Reshaping a nanobody against a DUF4272 domain-containing protein

The target is a DUF4272 domain-containing protein from the Terrabacteria group, possibly a single domain of it: MIASTQTRLKQHGLEVESLPEVEEIFPIQFREPIELARRTLALHALLGVIFHPQPKEVSEWLSAENFLHELTDRERWAFSITELPEEEMLWKQAAMQTNLLTWRAESLYVLLWASGEISSLLGPDERMEGSLIAECLPALGEPVQPFIQKAEMRPRREILAELHYYFVLNHIAEEIYEQSGESIDGLEPMVVGERLYALHWIACAGQSKWDADEE

The starting binder is a 123-residue nanobody: QVQLVETGGGLVQAGGSLRLSCVASGGTSILFLSGWFRQAPGKERDFVAGILRDGRKTYYQDSVKGRFTISRDNAKNTVYLQMNSLKPEDTAVYYCKADTLFSSRSSDFPDVWGRGTLVTVSS

Folding the sequences together gives this model.
Amino acid sequence: MIASTQTRLKQHGLEVESLPEVEEIFPIQFREPIELARRTLALHALLGVIFHPQPKEVSEWLSAENFLHELTDRERWAFSITELPEEEMLWKQAAMQTNLLTWRAESLYVLLWASGEISSLLGPDERMEGSLIAECLPALGEPVQPFIQKAEMRPRREILAELHYYFVLNHIAEEIYEQSGESIDGLEPMVVGERLYALHWIACAGQSKWDADEE
Amino acid sequence: QVQLVETGGGLVQAGGSLRLSCVASGGTSILFLSGWFRQAPGKERDFVAGILRDGRKTYYQDSVKGRFTISRDNAKNTVYLQMNSLKPEDTAVYYCKADTLFSSRSSDFPDVWGRGTLVTVSS
């Protein structure tokens, strides 16, 4: 796993001589596949309320599916716009489309990969696009239970390899930025950070809760 | 501390026009989300118009569409409401509202309101 991370870092022009094992960095405790499926649906709904032309329909869908309790306080705050008169709601929705919360699309992408819905991740130099995930998720108004009931997780070793790589990459990118104000060419800190966030949440259940420390 | 000050209210005959201005001062933040609300006597404060920071999209309550125009001048930290074809039903205290930043948590950044300016439309 260390050698794999070192090899991938070389592709970005980064040489790292010594790295700890992932188990030395993190208290490993995996989430259950059903937890991944539920978190995936919550992020799907969050991005739905931000981007769908009729955000009230997303809220109605979650209510009909008895899924509102899966939302964090931060996510429920985003859904609160659906209680406003239509033009005010659309005004706030449009503002939310430029908010840092939209980067959760990269976390959603990782969750779908970790659950086996997507066979491979793009490199950290490429943003995910909606076309990559559209067929993996229930459409608005479709039942969520089939998605939850088929919940799976790819081999834990594969998830840990990505966690190790993204952790080290994020750490190096932050150090470079702090020292010089520069970024690594082709890498966006938000892509790296959001993918790491999801990987950590999946593999470090005893240490992480979604949205707990950012609220 | 950001402060919003509305000007341009007054008494006008039905069919007339007024232009409201909302000037932001204090703090270092740029207005991110700007809008106008109004409160008629005995009623709740209602949304009138909203504008995005880049000015590209505007939003209007149905009762004012085609008559009111929201605009902004970011260099002056000012948001405008041009009100044409005014009706007695438009009589209200008009409030400017702004967020200096749209937070990931609503509790971190309370809404900023102006003191209000009275618009009276006589028949």
């Amino acid at each position: 796993m260390i050698a794999s991370t070192q090899t991938r870092l070389k592709q970005h022009g980064l040489e790292v001589e010594s790295l700890p094992e992932v188990e030395e960095i993190f208290p490993i405790q995996f989430r259950e596949p059903i937890e991944l499926a539920r978190r995936t649906l919550a992020l799907h709904a969050l991005l739905g309320v931000i981007f769908h032309p009729q955000p009230k329909e997303v809220s109605e869908w979650l209510s009909a599916e008895n899924f509102l309790h899966e939302l964090t306080d931060r996510e429920r705050w985003a859904f609160s716009i659906t209680e406003l008169p239509e033009e005010e709601m659309l005004w706030k929705q449009a503002a939310m489309q430029t908010n840092l919360l939209t980067w959760r699309a990269e976390s959603l992408y990782v969750l779908l990969w970790a659950s086996g819905e997507i066979s491979s991740l793009l490199g950290p130099d490429e943003r995910m696009e909606g076309s990559l995930i559209a067929e993996c998720l229930p459409a608005l108004g479709e039942p969520v239970q089939p998605f939850i009931q088929k919940a799976e997780m790819r081999p834990r070793r594969e998830i840990l390899a990505e966690l190790h790589y993204y952790f080290v990459l994020n750490h190096i990118a932050e150090e470079i930025y702090e020292q010089s104000g520069e970024s690594i060419d082709g890498l966006e800190p938000m892509v790296v950070g959001e993918r790491l966030y999801a990987l950590h949440w999946i593999a470090c259940a005893g240490q992480s809760k979604w949205d707990a420390d950012e609220e | 501390q950001v402060q919003l000050v509305e000007t341009g209210g007054g008494l006008v005959q039905a069919g007339g026009s007024l232009r409201l201005s909302c000037v932001a001062s204090g703090g270092t933040s740029i207005l991110f989300l700007s809008g106008w609300f109004r409160q008629a006597p005995g009623k709740e404060r209602d949304f009138v118009a909203g504008i995005l920071r880049d000015g590209r999209k505007t939003y209007y309550q149905d009762s004012v569409k085609g008559r009111f125009t929201i605009s902004r001048d970011n260099a002056k930290n000012t948001v405008y409401l041009q009100m044409n074809s005014l009706k007695p039903e438009d009589t209200a205290v008009y409030y400017c509202k702004a967020d200096t930043l749209f937070s990931s948590r609503s509790s971190d950044f309370p809404d900023v309101w102006g003191r209000g300016t009275l618009v009276t439309v006589s028949s």

The site is largely helical. Target Trp91 lies against binder Leu33, Phe37, Phe47 and Tyr59, while the binder's CDR3 loop reaches target Arg74, Trp77 and Asn99. Numbering runs sequentially along each chain, without an antibody scheme.

None of these binders has been made or assayed; structures and outcomes alike are computed. Each candidate edits the best binder so far, called the template, and is compared with it.

1. Problem: Does L33F+G50W+S103L strengthen binding? Solution: No, predicted binding gets far weaker, and no reliable pose emerges. In the template, binder Leu33 rests on target Trp91 and Ala95, and binder Gly50 grazes that tryptophan. Two added rings may crowd it, though no edit is tested alone.

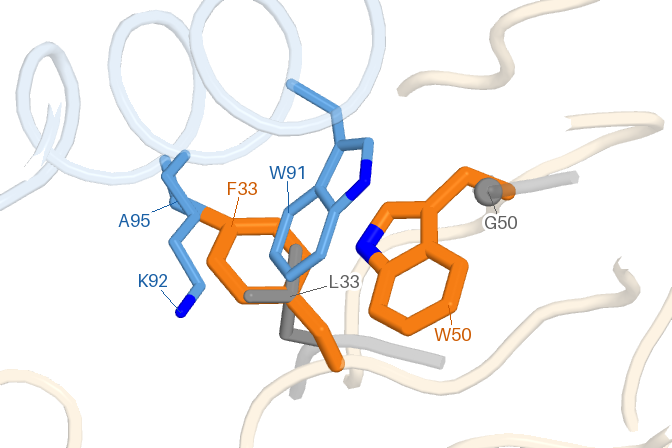
L33F and G50W beside target Trp91, Lys92 and Ala95, with old side chains gray, new ones orange and target residues blue. The close-ups each come from a single predicted structure, whose polar contacts are dashed; a bond that most other predictions lack is treated as absent in the text.

2. Problem: True or false: S34M+L52I would outperform the template. Solution: False, it is predicted to underperform. Binder position 34 still only brushes target Trp91, and Ile52 loses the leucine's packing against target Ala94, while binder Leu101 gains a backbone hydrogen bond to target Asn99. These mixed changes do not clearly explain the decline.

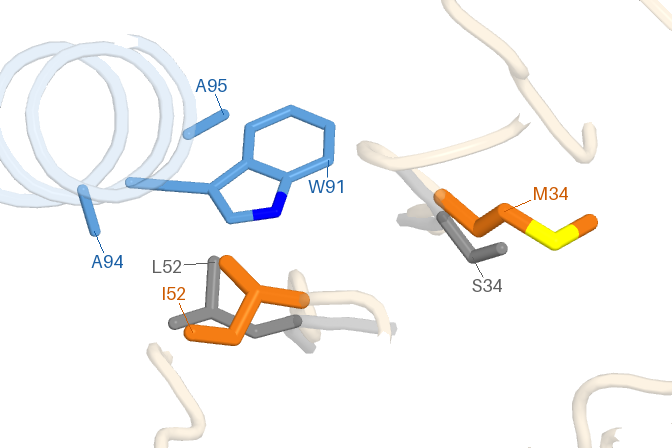
L52I and S34M near target Trp91, Ala94 and Ala95.

3. Problem: Tell me plainly whether I51F+Y59I+R105D helps or harms binding. Solution: It harms predicted binding greatly, leaving the binder's placement uncertain. Binder Tyr59 covers target Leu90 and Trp91 in the template, whereas Ile51 and Arg105 of the binder make only glancing contact. Losing the broad tyrosine ring is one plausible cause.

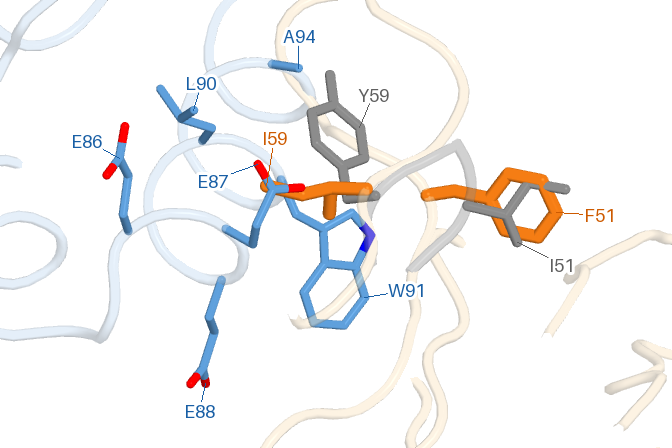
Y59I and I51F laid onto the template's pose, near target Glu87, Leu90 and Trp91.

4. Problem: Does I51Y+S103L+S104Y hold the target more tightly? Solution: Seemingly not; its modelled grip loosens sharply, with no trustworthy pose. In the template, binder Ser104 makes a backbone hydrogen bond with target Arg74. All three replacements add bulk, so crowding is possible, but its location is unknown.

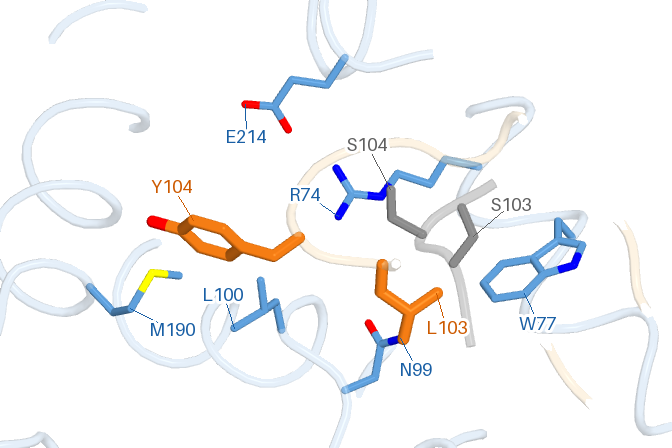
S104Y and S103L laid onto the template's pose, near target Arg74, Trp77 and Asn99.

5. Problem: Would you tell me whether L33A+D99L binds more tightly or more loosely? Solution: More tightly, by prediction, and it becomes the template. Binder Ala33 keeps the contact with target Trp91 but gives up Ala95. Binder Leu99 lies against target Lys92, where the aspartate had no stable partner. The pose shifts: CDR3 gains contacts with target Arg74, Leu100 and Leu101 but leaves Met96, and binder Lys65 loses its salt bridge to target Glu87. The smaller alanine may let the binder resettle as leucine meets the lysine's hydrocarbon stem.

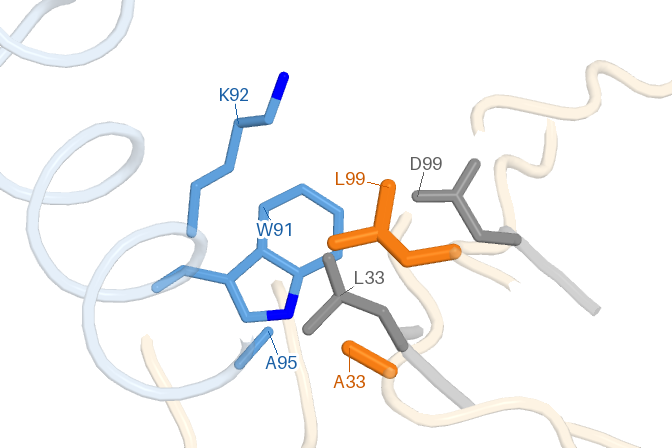
L33A and D99L beside target Trp91, Lys92 and Ala95.

6. Problem: Does S34T+D54E+S107R strengthen binding? Solution: Yes, predicted binding strengthens, and all three edits enter the template. Binder position 107 trades hydrogen bonding with target Asp213 for packing and a salt bridge with target Glu215. Binder Thr34 loses the serine's backbone hydrogen bond to target Trp91, which binder Leu99 now contacts, and position 54 stays unengaged. The new charge pair may help, although binder Arg105 loses its own with target Glu214.

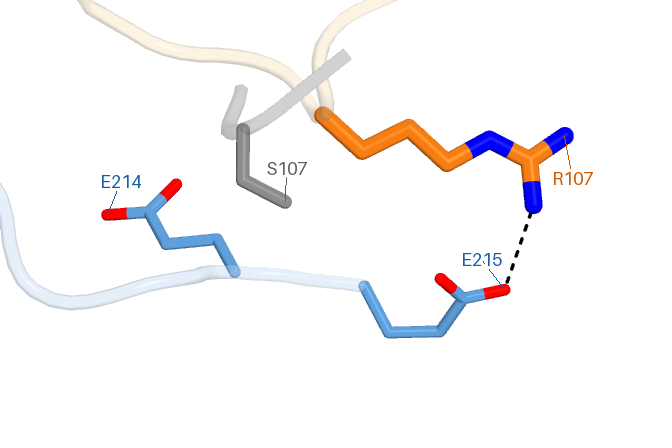
S107R near target Glu214 and Glu215, with the old binder laid onto the new pose.

7. Problem: True or false: L52I+F102G would outperform the template. Solution: False, it is expected to bind less well. Binder Phe102 contacts target Arg74, Trp77 and Leu101, with a backbone hydrogen bond to Asn99; glycine keeps none of this. Binder Ile52 adds packing on target Trp91, but the pose moves, binder Leu99 loses its contacts, and binder Arg107 approaches the similarly charged target Arg104. A more flexible CDR3 may underlie this rearrangement.

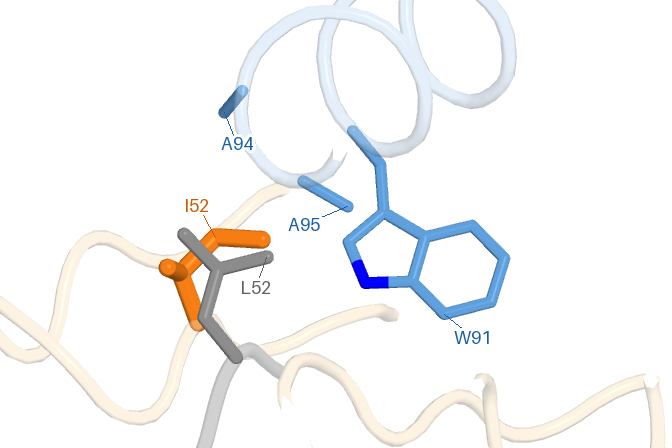
L52I beside target Trp91, Ala94 and Ala95.

8. Problem: Plainly, does G50I+F102W help or harm? Solution: It harms computed binding severely, and no dependable pose remains. Binder Gly50 sits at the edge of target Trp91, where a branched side chain may not fit. Tryptophan could also be too large for binder Phe102's place against target Trp77 and Leu101.

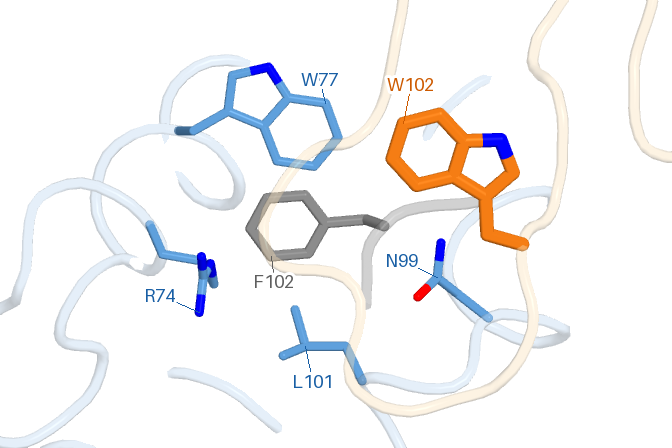
F102W laid onto the template's pose, near target Arg74, Trp77, Asn99 and Leu101.

9. Problem: Does I51S+L99E hold on more tightly? Solution: Seemingly not; its predicted grip stays similar, so the template stands. Binder position 51 keeps its backbone hydrogen bond to target Trp91. Binder Glu99 still leans on that ring and swaps leucine's packing against target Lys92 for a salt bridge, perhaps an even trade given the cost of stripping water from charges.

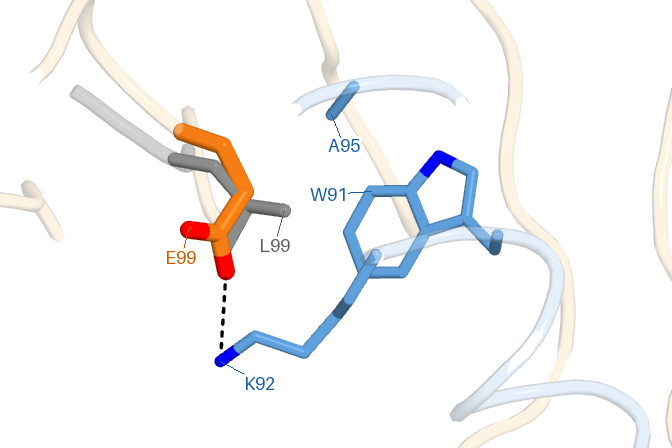
L99E beside target Trp91, Lys92 and Ala95.

10. Problem: Would you say R56D+S103D binds more tightly or more loosely? Solution: More tightly in the model, making this the new template. Binder Asp103 settles against target Leu100, which serine only skimmed, while binder Arg105 leaves target Gly193. Binder position 56 has no lasting contact before or after. Negative charge near target Arg74 may help, though no new salt bridge appears and neither edit is isolated.

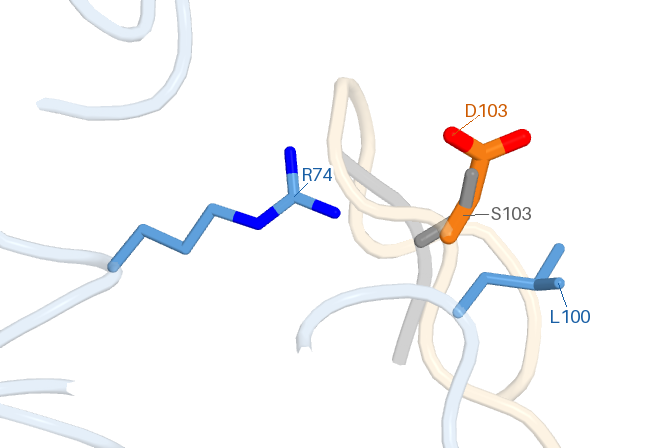
S103D beside target Arg74 and Leu100.

11. Problem: Does F32P+F109E strengthen binding? Solution: No, predicted binding stays about the same, and the template is kept. Binder Phe32 rests on target Thr98, which proline hardly reaches, and binder position 109 is unengaged either way. That CDR1 contact therefore seems dispensable.

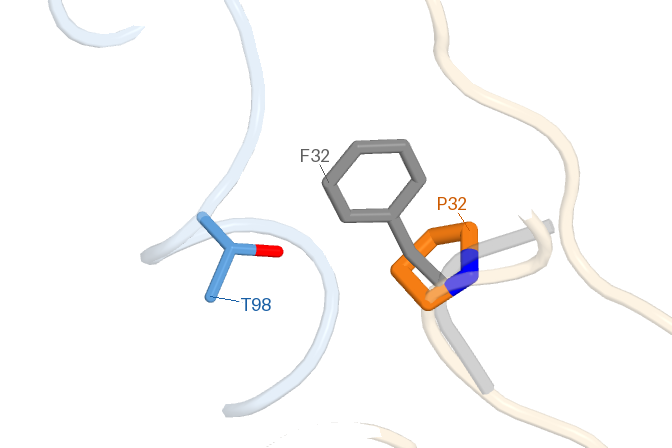
F32P beside target Thr98.

12. Problem: True or false: L52R+Y59T+F102L would outperform the template. Solution: False, it is predicted to do far worse and cannot be placed reliably. Three packing side chains change together: binder Leu52 on target Ala94 and Ala95, binder Tyr59 on target Leu90 and Trp91, and binder Phe102 around target Trp77. As in candidate 3, losing the tyrosine is a suspect.

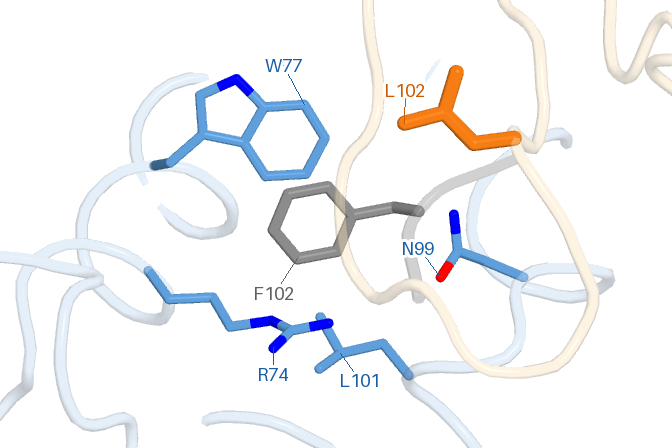
F102L laid onto the template's pose, near target Trp77, Asn99 and Leu101.

13. Problem: Tell me whether F32Q+L52D helps or harms. Solution: Neither, really, in the prediction, and the template stays. Binder position 32 lets go of target Thr98, and position 52 of target Ala94 and Ala95, while binder Arg105 gains contact with target Glu214. Packing by binder Leu52 thus appears nonessential, which cautions against blaming its loss in candidate 2.

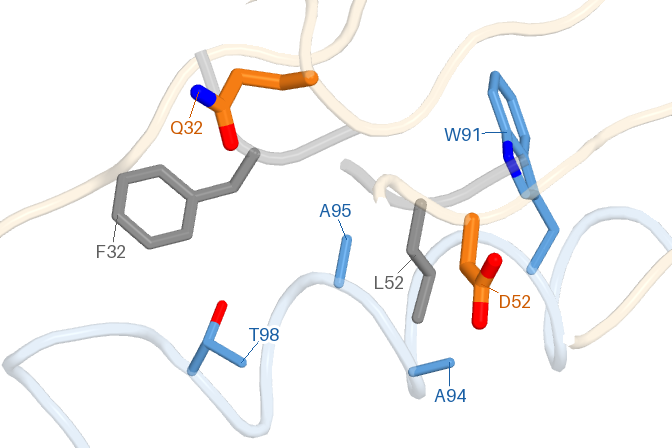
L52D and F32Q near target Trp91, Ala94, Ala95 and Thr98.

14. Problem: Does A33L+Y59N hold the target more tightly? Solution: Seemingly not; its computed grip is far looser, with no credible pose. Binder Ala33 and Tyr59 both contact target Trp91 in the template. The starting binder accommodates Leu33, so suspicion falls mainly on replacing the aromatic tyrosine with a small polar asparagine.

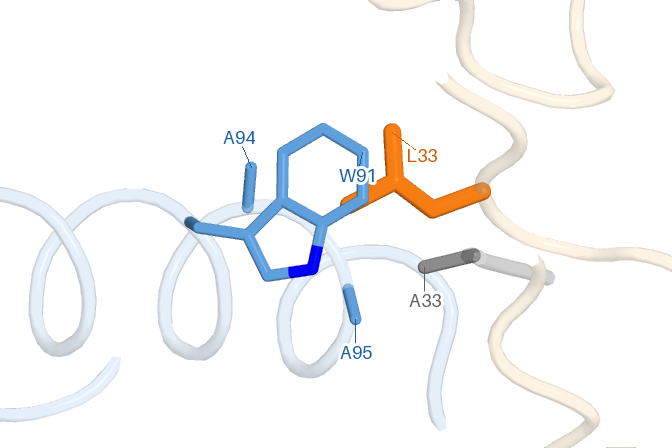
A33L beside target Trp91, Ala94 and Ala95.

15. Problem: Would you kindly say whether F102L+S104D binds more tightly or more loosely? Solution: Neither; it is predicted to bind about as well and is not carried forward. Binder Leu102 merely grazes target Trp77, giving up phenylalanine's hold there and on target Asn99 and Leu101. Binder Asp104 exchanges serine's hydrogen bonds with target Arg74, Arg104 and Glu194 for packing and a salt bridge with Arg74, which may offset the losses.

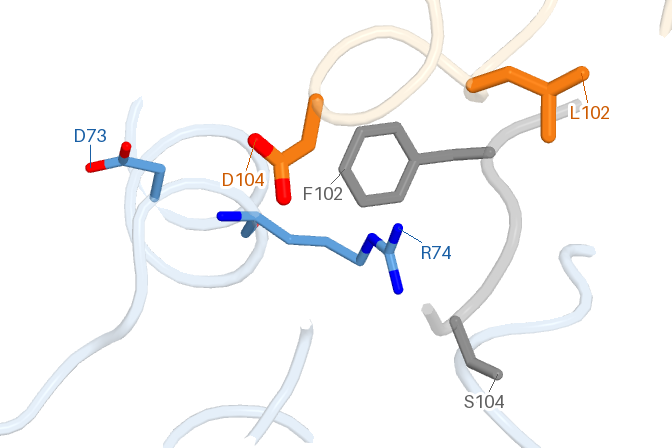
S104D and F102L near target Asp73 and Arg74, with the old binder laid onto the new pose.

16. Problem: Does G35W+L52V strengthen binding? Solution: No, modelled binding gets much weaker, and the pose is unresolved. Binder Gly35 lies just within reach of target Trp91, and binder Leu52 covers target Ala94 and Ala95. Since candidate 13 tolerates losing the latter contacts, the bulky new tryptophan is the likelier cause.

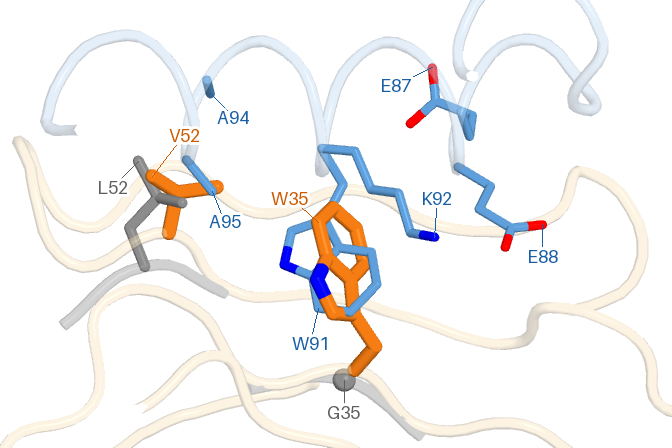
L52V and G35W laid onto the template's pose, near target Trp91, Ala94 and Ala95.

17. Problem: True or false: F102E+D103N+S104D would outperform the template. Solution: False, the two are predicted to tie, and the template remains. Binder Glu102 and Asn103 only skim target Leu100, while binder Asp104 packs against it. The former ring contacts and hydrogen bonds of these positions disappear, so the contacts do not explain the tie.

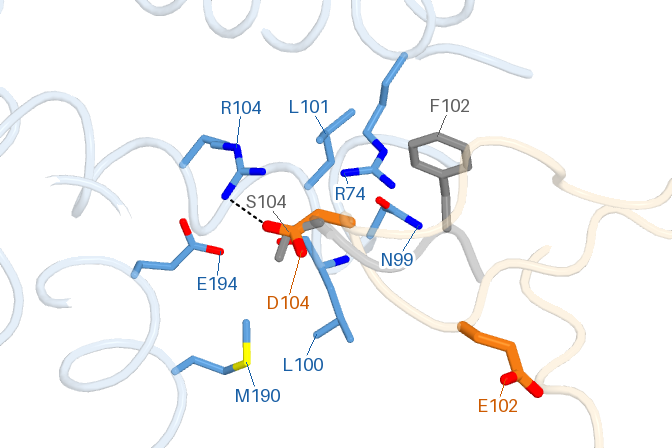
S104D and F102E near target Arg74, Asn99, Leu100 and Arg104.

18. Problem: Does D103G+S104P hold on more tightly? Solution: Seemingly not; its expected grip is similar, and the edits are not kept. Binder Gly103 loses the aspartate's packing on target Leu100, but binder Pro104 takes it up. Proline also retains backbone hydrogen bonds with target Arg74 and Arg104, and meets target Glu194 by packing instead of hydrogen bonding. Gains and losses seem to balance.

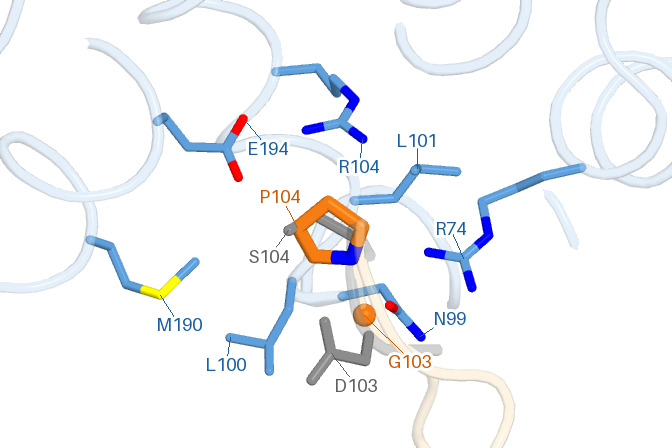
S104P and D103G near target Arg74, Leu100, Arg104 and Glu194.

The best design overall is candidate 10, carrying L33A+S34T+D54E+R56D+D99L+S103D+S107R. It is predicted to bind far better than the start, with moderate confidence in its interface.

Its sequence is: QVQLVETGGGLVQAGGSLRLSCVASGGTSILFATGWFRQAPGKERDFVAGILREGDKTYYQDSVKGRFTISRDNAKNTVYLQMNSLKPEDTAVYYCKALTLFDSRSRDFPDVWGRGTLVTVSS

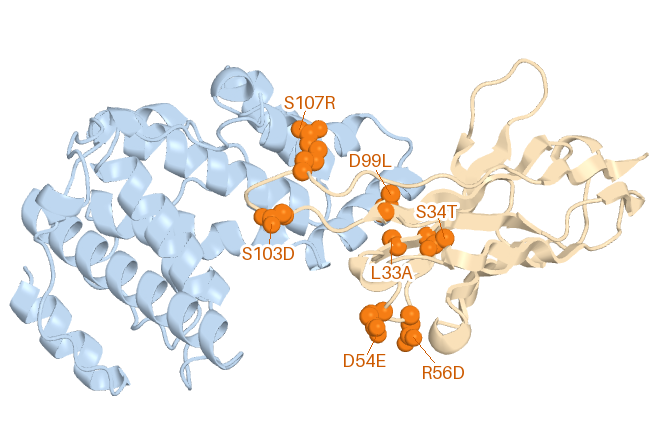
The whole final complex, with the target pale blue, the binder pale orange and side chains that differ from the start as orange spheres.

What, then, does this target want? The predictions favor a close, largely hydrophobic fit around target Trp91, built from binder Phe37, Phe47 and Tyr59 with a small Ala33. Binder position 99 does well with leucine, or apparently glutamate, reaching both target Trp91 and Lys92.

They also favor a CDR3 that meets target Arg74 and Arg104 through backbone hydrogen bonds and covers target Leu100. The best version has binder Phe102, Asp103 and Ser104, with Arg107 near the target's acidic tail. Several combinations at binder positions 102 to 104 tie, however, and positions 32 and 52 can forgo their packing.

The predictions argue against replacing binder Tyr59, putting bulk at Gly35 or Gly50, or placing glycine at 102. Aromatic rings at binder position 51 and leucine at 103 likewise appear only in much poorer candidates. Every candidate combines edits, so each of these preferences remains an inference.